# Tuning a nanobody against a bacterial UPF0235 protein

## The starting design and how it sits

The starting design is a 126-residue nanobody (VHH) directed at the bacterial UPF0235 protein ACD_30C00047G0016.

Target sequence: MKISVSAKPKSKKEFIKKLKDFSYSVAVKEEAKEGRANEAVIKALSEYFNIPKSEIKIVTGLSFKQKIIELPLTEKEIKEIEDSKILQPRLIP

Starting nanobody: EVQLVESGGGLVQPGGSLRLSCAASGFTFSDFSMYWVRQAPGKGLEWVATINRSGNKIYYVDSVKGRFTISRDNAKKSLYLQMNSLRAEDTAVYYCARLNIVFFSPEDPDDDDEYRGQGTLVTVSS

The predicted pose of the binder on its target:
């Protein structure tokens, strides 16, 4: 299925932030140059969803921060993966 | 605007019980995992418990396992913490929080994207 991704290249930190169901912000350290940020976004999604990078396709927005990305997952599978991957929050003084 | 309002704190004797509540507004509550953190006097924040969107994945810090129960009611947009067998070391301000970040670089500890309420004080004293 298709998800919405707001890419944040040249970020100080790397993360995936959920904005709403099927919508994410993906921060990467790589520059938005020569596909480096796109590769980093695909890598981050591959690691989070535990799917091969070759099965993740940028459908629109190759040259833009706002992207539509096809995943080899159903809506239900995405929700199940999110529920199975709860992170313990970092405690910050 | 995202708002989280904690309530239910108070003074209780060791071995006693309290139930904390958190009322959420300004976002789709059922879309997010939620958690409780606490801050004892003069100390940093300690994570207490986490619950996923549907409530079927739950985690606790070891010091509260078997004594505290996190739960949620998505229809009422509410998060709860049932605290039993309370001890003096449980004395803290308790905060509920919305978990925004789903994946994280290990080298980046920032909490810039965390929302939490103003807290509710729990005092356990004989």
């Amino acid at each position: 299925m298709k998800i919405s991704v707001s890419a944040k290249p040249k970020s100080k930190k790397e993360f995936i932030k959920k904005l709403k169901d099927f919508s994410y912000s993906v921060a990467v350290k790589e520059e938005a140059k020569e596909g480096r940020a796109n590769e980093a976004v695909i890598k981050a999604l591959s690691e989070y969803f535990n799917i091969p990078k070759s099965e993740i396709k940028i459908v629109t927005g190759l040259s833009f921060k706002q992207k539509i990305i096809e995943l080899p997952l159903t809506e239900k599978e995405i929700k199940e993966i999110e529920d199975s991957k709860i992170l313990q929050p970092r405690l910050i003084p | 605007e995202v708002q989280l309002v904690e309530s239910g704190g108070g003074l209780v004797q060791p071995g006693g019980s309290l139930r904390l509540s958190c009322a959420a507004s300004g976002f789709t509550f059922s879309d997010f995992s939620m958690y409780w953190v606490r801050q004892a006097p003069g100390k940093g924040l300690e994570w207490v418990a986490t619950i996923n969107r549907s409530g079927n994945k739950i985690y606790y810090v070891d010091s509260v396992k078997g004594r505290f129960t996190i739960s949620r009611d998505n229809a009422k947009k509410s998060l709860y913490l049932q605290m039993n067998s309370l001890r003096a070391e449980d004395t803290a301000v308790y905060y509920c929080a919305r978990l925004n970040i789903v994946f994280f670089s290990p080298e980046d500890p920032d909490d810039d994207d965390e929302y939490r309420g103003q807290g509710t004080l729990v005092t356990v004293s004989s």

Structures and the effects of every swap come from computational prediction, and none is measured. Residues are numbered sequentially along each chain, without an antibody numbering scheme.

The nanobody's CDR3 loop runs alongside a target strand, where binder Asn100, Val102, Phe103 and Ser105 form backbone hydrogen bonds with the target stretch from Glu14 to Lys18. Binder Val102 and Phe103 also rest against target Ile16 and Tyr48. In CDR2, Arg53 forms salt bridges with target Asp21, Glu82 and Asp83. A target loop carrying Ile86, Pro89 and Leu91 lies across binder Tyr35, Trp47, Tyr59 and their neighbors.

Each design below is made from, and compared with, the best so far, called the parent.

## p.Phe104Tyr and p.Pro109Trp

With p.Phe104Tyr and p.Pro109Trp in CDR3, the nanobody is predicted to bind about as before. Tyr104 keeps the old contact with target Arg90 and adds a hydrogen bond to its backbone. Position 109 stays peripheral, grazing target Lys13 instead of Ile92. An extra hydrogen bond need not help, since its partners must give up bonds to water. Neither swap is kept.

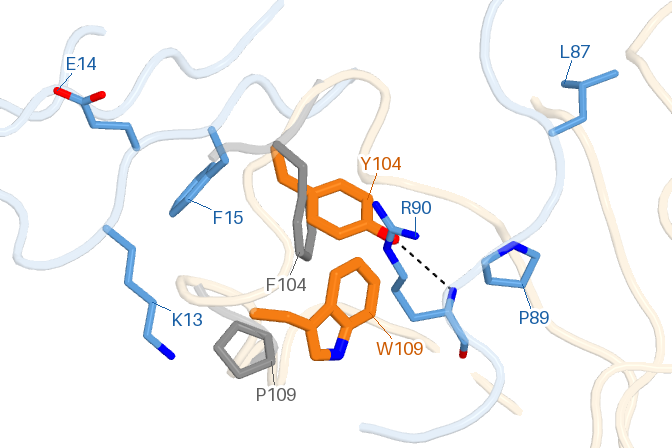
The p.Phe104Tyr and p.Pro109Trp swaps, with old side chains gray, new ones orange and target residues blue, including Lys13, Pro89 and Arg90. These views use one predicted model apiece and draw its polar contacts as dashes; the text counts only contacts that most of the models share.

## p.Phe32Tyr

For p.Phe32Tyr in CDR1, the model expects binding to fall. Phe32 only brushes target Lys18 and Leu19, yet adding a hydroxyl leaves the nanobody without a reliable placement. The site may accommodate that polar group poorly, but there are no trustworthy new contacts to check. The starting design remains the parent.

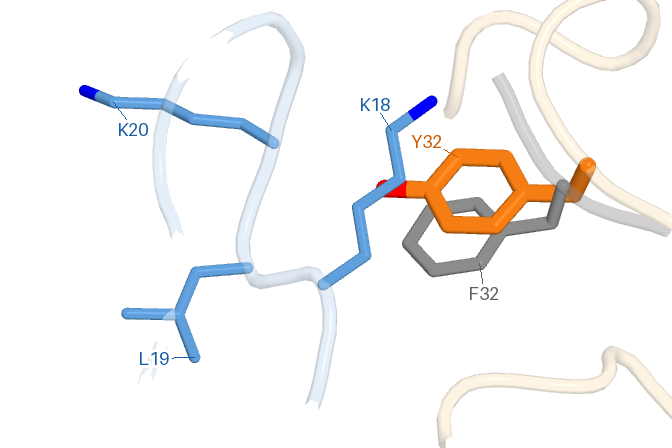
The p.Phe32Tyr swap beside target Lys18, Leu19 and Lys20.

## p.Thr50Tyr and p.Arg53Tyr

Between the parent and the CDR2 variant with p.Thr50Tyr and p.Arg53Tyr, neither is predicted to be the better binder. Position 50 meets target Ile86 either way. Tyr53 leans on target Lys79 and Asp83, giving up arginine's salt bridges but also its like-charge approach to target Lys18. The nanobody shifts, and binder Tyr35 and Trp47 lose target Pro89. Gains and losses may cancel, and the pair is dropped.

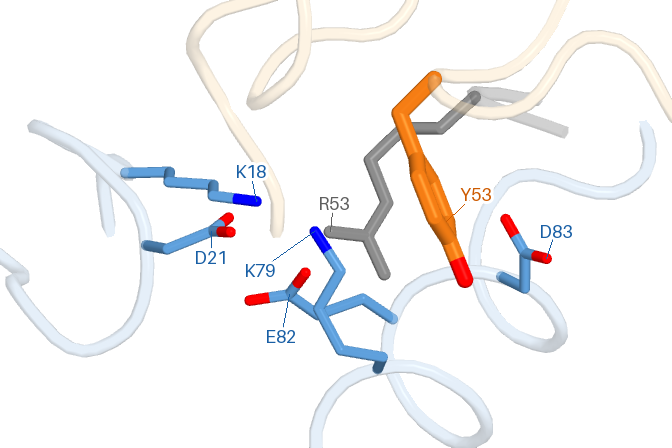
The p.Arg53Tyr swap among target Lys18, Asp21, Lys79, Glu82 and Asp83.

## p.Pro109Phe

Carrying p.Pro109Phe in CDR3, the nanobody is expected to bind much as it did. Proline skims target Ile92, and phenylalanine merely skims target Lys13, so the larger ring seems to find little to cover. Elsewhere, binder Phe32 gains target Leu19 while binder Trp47 loses target Leu91. The parent stays.

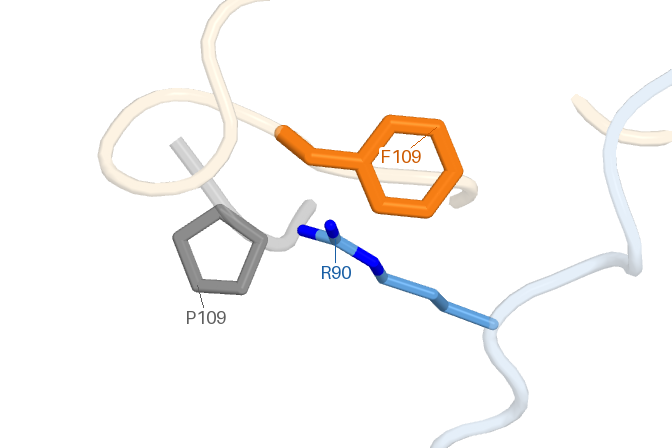
The p.Pro109Phe swap with target Arg90.

## p.Phe32Trp and p.Phe104Ala

For p.Phe32Trp in CDR1 with p.Phe104Ala in CDR3, predicted binding rises. Tryptophan settles against target Lys18 and Leu19, which phenylalanine hardly reaches. Ala104 trades the ring's contact with target Arg90 for light touches there and at Glu14 and Phe15, while binder Ile101 gains target Lys17. The broader indole may cover the strand better, and alanine may give CDR3 room, but their shares cannot be separated. Both swaps enter the new parent.

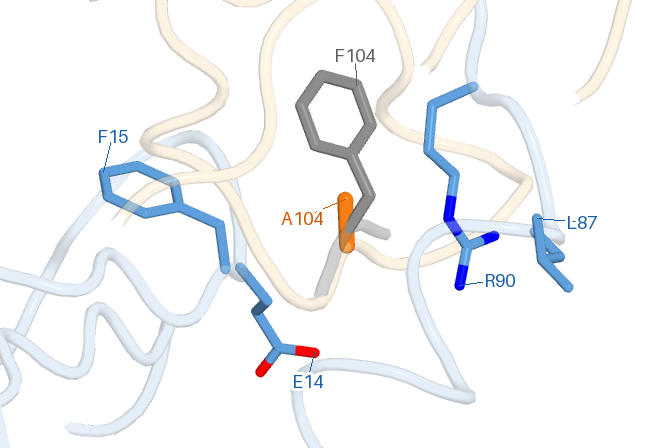
The p.Phe104Ala swap near target Glu14, Phe15, Leu87 and Arg90.

## p.Trp32Tyr and p.Pro109Tyr

Of the parent and the variant with p.Trp32Tyr and p.Pro109Tyr, the parent is by far the better predicted binder. In the parent, Trp32 covers target Lys18 and Leu19, and Pro109 has no consistent partner. The variant cannot be placed with confidence. The earlier result with Tyr32 makes that residue a suspect, although Tyr109 could contribute. Both are discarded.

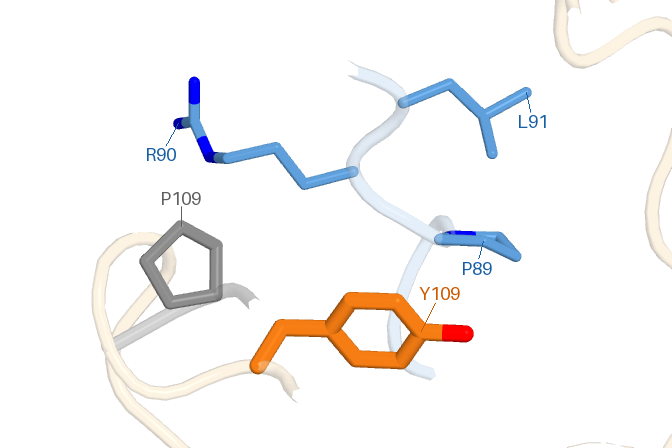
The p.Pro109Tyr swap with target Pro89, Arg90 and Leu91.

## p.Lys57Val and p.Val102Asn

With p.Lys57Val in CDR2 and p.Val102Asn in CDR3, the nanobody is predicted to bind far less readily. Lys57 lies at the fringe, near target Asp83 and Ile86, whereas Val102 pairs with the backbone of target Ile16 and nestles against Ile16 and Tyr48. A polar amide plausibly suits that hydrophobic spot badly, but no dependable complex emerges, and neither swap is tested alone. The parent is retained.

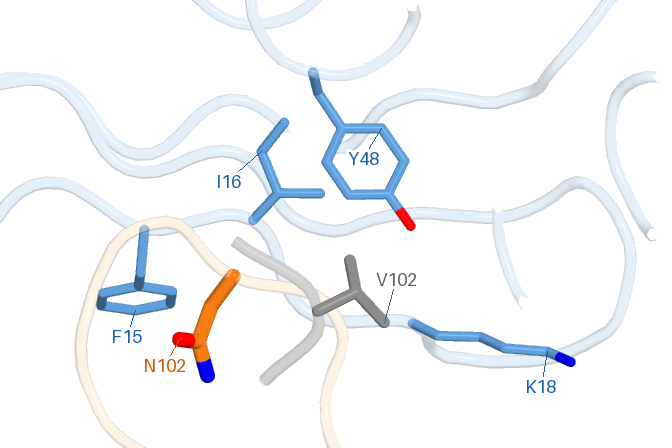
The p.Val102Asn swap among target Phe15, Ile16, Lys18 and Tyr48.

## p.Trp32Phe and p.Pro106Gly

For p.Trp32Phe in CDR1 with p.Pro106Gly in CDR3, the model expects weaker binding. Phe32 holds target Lys18 but lacks tryptophan's packing with Leu19. Gly106 loses proline's faint contact with target Arg90, and binder Asp108 leaves target Lys13. A smaller ring and a more flexible loop could each cost something, and neither is carried forward.

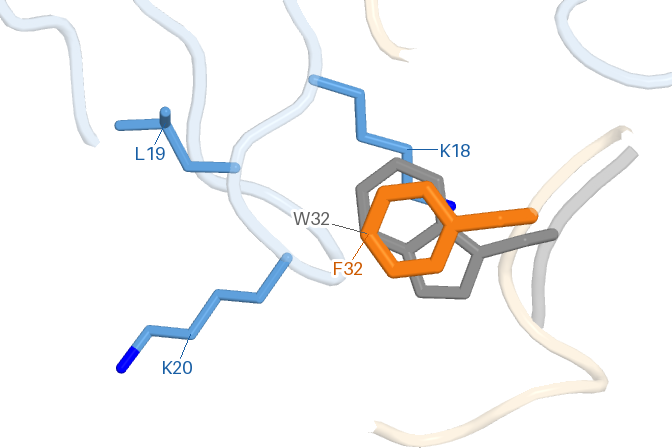
The p.Trp32Phe swap beside target Lys18, Leu19 and Lys20.

## p.Asn52His and p.Leu99Tyr

Set against the variant with p.Asn52His and p.Leu99Tyr, the parent is predicted to bind much better. Asn52 in CDR2 fits against target Asp83 and Ile86, and Leu99 in CDR3 just reaches that same isoleucine. Two bulkier rings might crowd this region, though the variant's placement is too uncertain to show it. The parent stands.

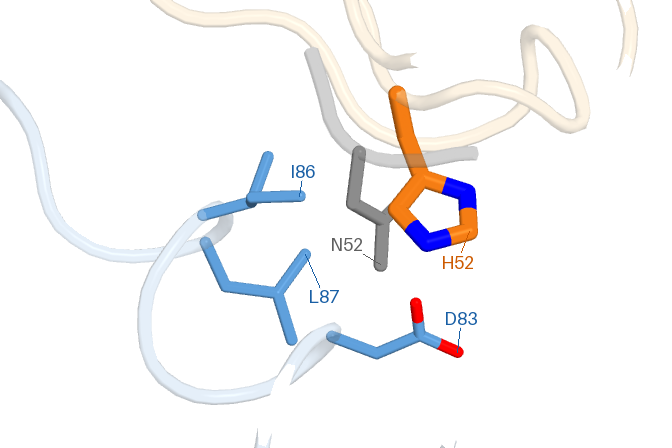
The p.Asn52His swap near target Asp83, Ile86 and Leu87.

## p.Asn100Asp and p.Pro109Phe

Given p.Asn100Asp and p.Pro109Phe in CDR3, the nanobody is expected to bind more readily. Asp100 preserves the backbone hydrogen bond with target Lys18 and the contact with Lys17. Its negative charge may suit these lysines, though no salt bridge is modelled. Phe109 lies against target Leu87 and Pro89, where proline has no lasting contact.

On the starting design, p.Pro109Phe alone makes little difference, so any benefit from the ring probably depends on the swaps around it. Both changes pass into the new parent.

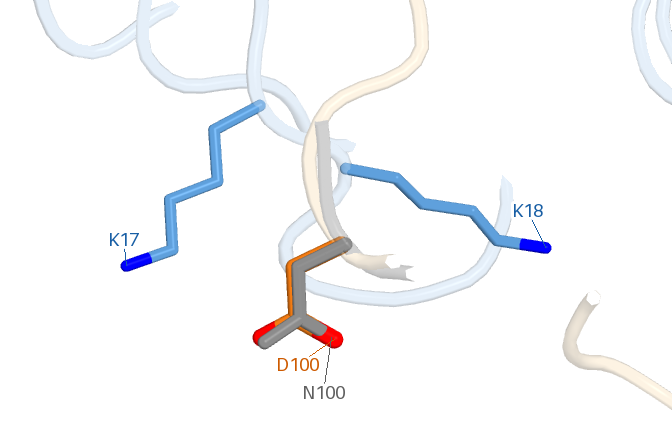
The p.Asn100Asp swap beside target Lys17 and Lys18.

## p.Phe103Gly

For p.Phe103Gly in CDR3, computed binding falls. The backbone hydrogen bond with target Ile16 survives, but the packing against Ile16 and the target's helical Glu47 and Tyr48 disappears. Glycine leaves that surface uncovered and may also loosen a segment that pairs with a strand. The parent keeps Phe103.

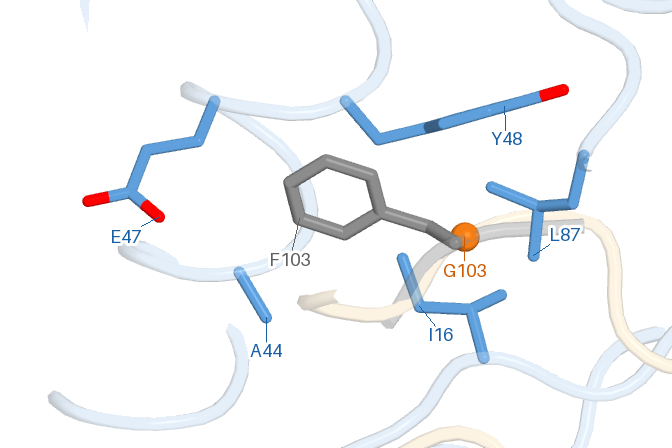
The p.Phe103Gly swap with target Ile16, Ala44, Glu47 and Tyr48.

## p.Phe103Ile and p.Asp108Phe

Between the parent and the CDR3 variant with p.Phe103Ile and p.Asp108Phe, the prediction strongly favors the parent. Ile103 retains target Ile16 and Tyr48, losing Glu47. Position 108 changes more: aspartate sits against target Lys13 and Glu14 and hydrogen-bonds to the Glu14 backbone, whereas phenylalanine only grazes target Pro89. Binder Phe109 also loses target Leu87. Removing a polar anchor may unsettle the loop, though the pair leaves the cause open. Neither swap is kept.

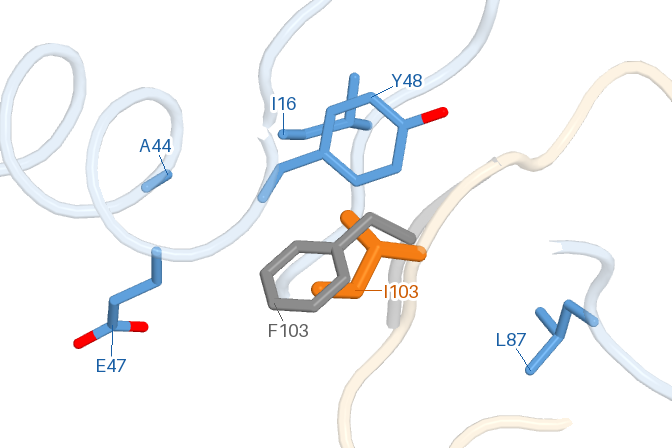
The p.Phe103Ile swap with target Ile16, Glu47, Tyr48 and Leu87.

## p.Trp32Arg and p.Leu99Tyr

With p.Trp32Arg in CDR1 and p.Leu99Tyr in CDR3, the nanobody is predicted to bind less readily. Arg32 hydrogen-bonds to the backbone of target Lys18 and Leu19 but gives up the packing with Leu19. Tyr99 presses on target Pro89, which leucine touches only lightly. These new contacts apparently fail to make up for what the hydrophobic side chains supply, and the parent is unchanged.

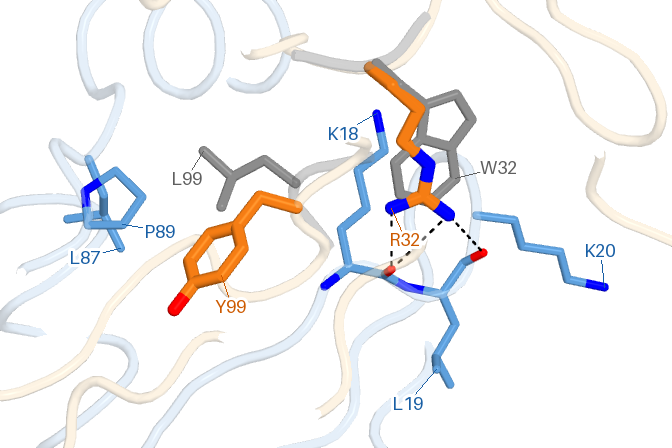
The p.Trp32Arg and p.Leu99Tyr swaps with target Lys18, Leu19, Leu87 and Pro89.

## p.Leu99Val

For p.Leu99Val in CDR3, the model expects binding to fall sharply. Leucine's slight contacts with target Leu87 and Pro89 vanish, which hardly explains so large an effect. Farther away, binder Trp47 loses target Leu91, and binder Arg53 and Ser54 lose hydrogen bonds to target Asp83. Leucine may support the shape of the binding surface in a way that shorter, beta-branched valine cannot. Leu99 stays.

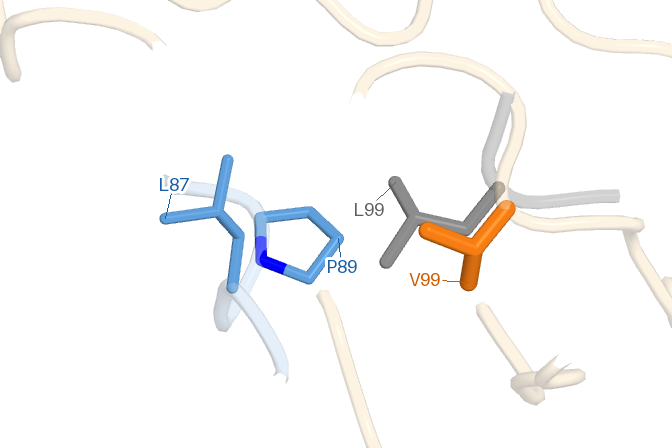
The p.Leu99Val swap near target Leu87 and Pro89.

## p.Phe103Ala

Of the parent and its p.Phe103Ala variant, neither is expected to bind clearly better. Alanine loses target Glu47 but keeps both the backbone bond to Ile16 and the packing with Ile16 and Tyr48. Read beside the glycine result, this suggests that a methyl group provides enough contact or backbone restraint, making the ring dispensable. With no gain, the swap is not adopted.

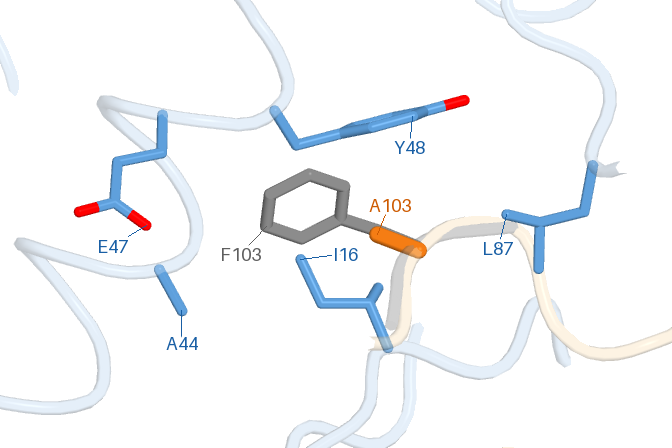
The p.Phe103Ala swap with target Ile16, Ala44, Glu47 and Tyr48.

## p.Val102Ile

Carrying p.Val102Ile in CDR3, the nanobody is predicted to bind more readily. Isoleucine keeps valine's backbone bond to target Ile16 and its contacts with Ile16 and Tyr48, and it also reaches target Tyr24. One extra carbon probably fills this hydrophobic site more completely while preserving the beta-branching that suits a strand. This design becomes the parent.

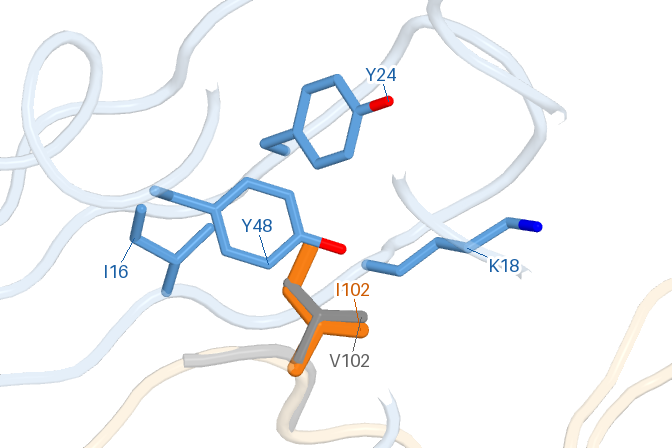
The p.Val102Ile swap among target Ile16, Lys18, Tyr24 and Tyr48.

## p.Asp108Glu

For p.Asp108Glu in CDR3, modelled binding drops. Glutamate abandons aspartate's contacts with target Lys13 and Glu14, including the hydrogen bond to the Glu14 backbone, and merely brushes target Leu91. Binder Ala104 also loses target Phe15. Since the charge is unchanged, aspartate's shorter reach seems to be what fits here. The parent keeps Asp108.

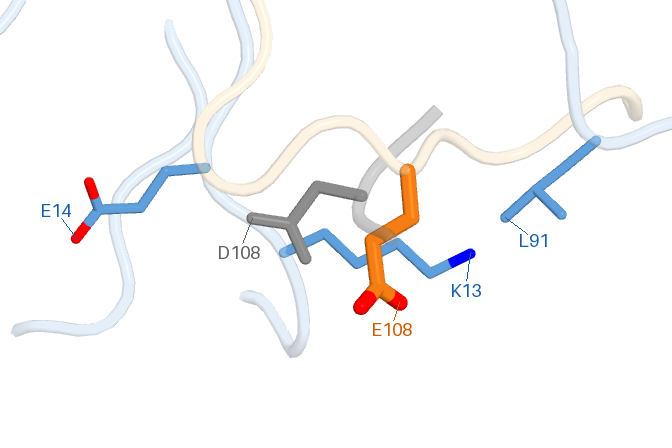
The p.Asp108Glu swap with target Lys13, Glu14 and Leu91.

## p.Phe103Gly and p.Ser105Pro

Compared with the CDR3 variant bearing p.Phe103Gly and p.Ser105Pro, the parent is the better predicted binder. Gly103 again keeps only its backbone bond to target Ile16. Pro105 makes glancing contact with target Glu14, where serine has no stable partner in this parent, and binder Asp108 stops packing against that glutamate. The result resembles that of glycine alone, with no evident rescue by proline's stiffness. Neither swap is kept.

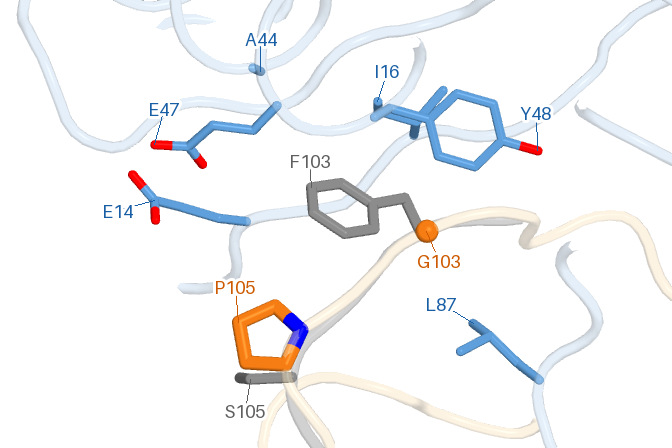
The p.Phe103Gly and p.Ser105Pro swaps with target Glu14, Ile16, Glu47 and Tyr48.

## The final design

The best design combines p.Phe32Trp, p.Asn100Asp, p.Val102Ile, p.Phe104Ala and p.Pro109Phe. It is predicted to bind far better than the start, with a confidently modelled interface.

Final nanobody: EVQLVESGGGLVQPGGSLRLSCAASGFTFSDWSMYWVRQAPGKGLEWVATINRSGNKIYYVDSVKGRFTISRDNAKKSLYLQMNSLRAEDTAVYYCARLDIIFASPEDFDDDDEYRGQGTLVTVSS

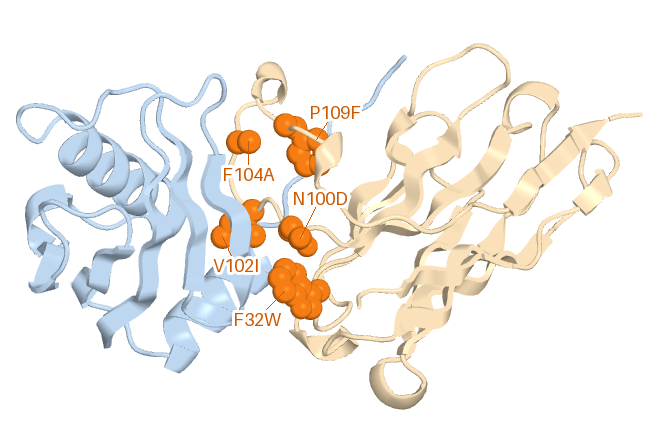
The whole final complex, with the target pale blue, the binder pale orange and side chains that differ from the start as orange spheres.

## What this target wants from a binder

The predictions favor a CDR3 whose positions 100, 102 and 103 pair backbone to backbone with target Lys18 and Ile16. The clearest side-chain preference is isoleucine at binder position 102, against target Ile16, Tyr24 and Tyr48. At binder position 103, alanine serves about as well as phenylalanine.

Around this core, the favored binder has a broad Trp32 over target Lys18 and Leu19, a small Ala104 by target Phe15, an acidic Asp100 beside target Lys17, and an aromatic Phe109 on target Leu87, Pro89 and Leu91. These arrive in pairs, so their individual worth is less certain. It also retains Leu99 and the short Asp108, which bonds to the backbone of target Glu14. Binder Tyr35, Trp47 and Tyr59 cradle the target loop from Ile86 to Leu91, while polar CDR2 residues meet target Glu82 and Asp83, although the salt bridges of binder Arg53 appear replaceable.

In the binder, the predictions argue against tyrosine at 32, valine at 99, glycine at 103 and glutamate at 108. Paired swaps also cast doubt on arginine at 32, histidine at 52, tyrosine at 99, asparagine at 102 and phenylalanine at 108. Overall, they favor closely fitted hydrophobic side chains around intact backbone pairing, and added bulk or hydrogen bonds do not reliably help.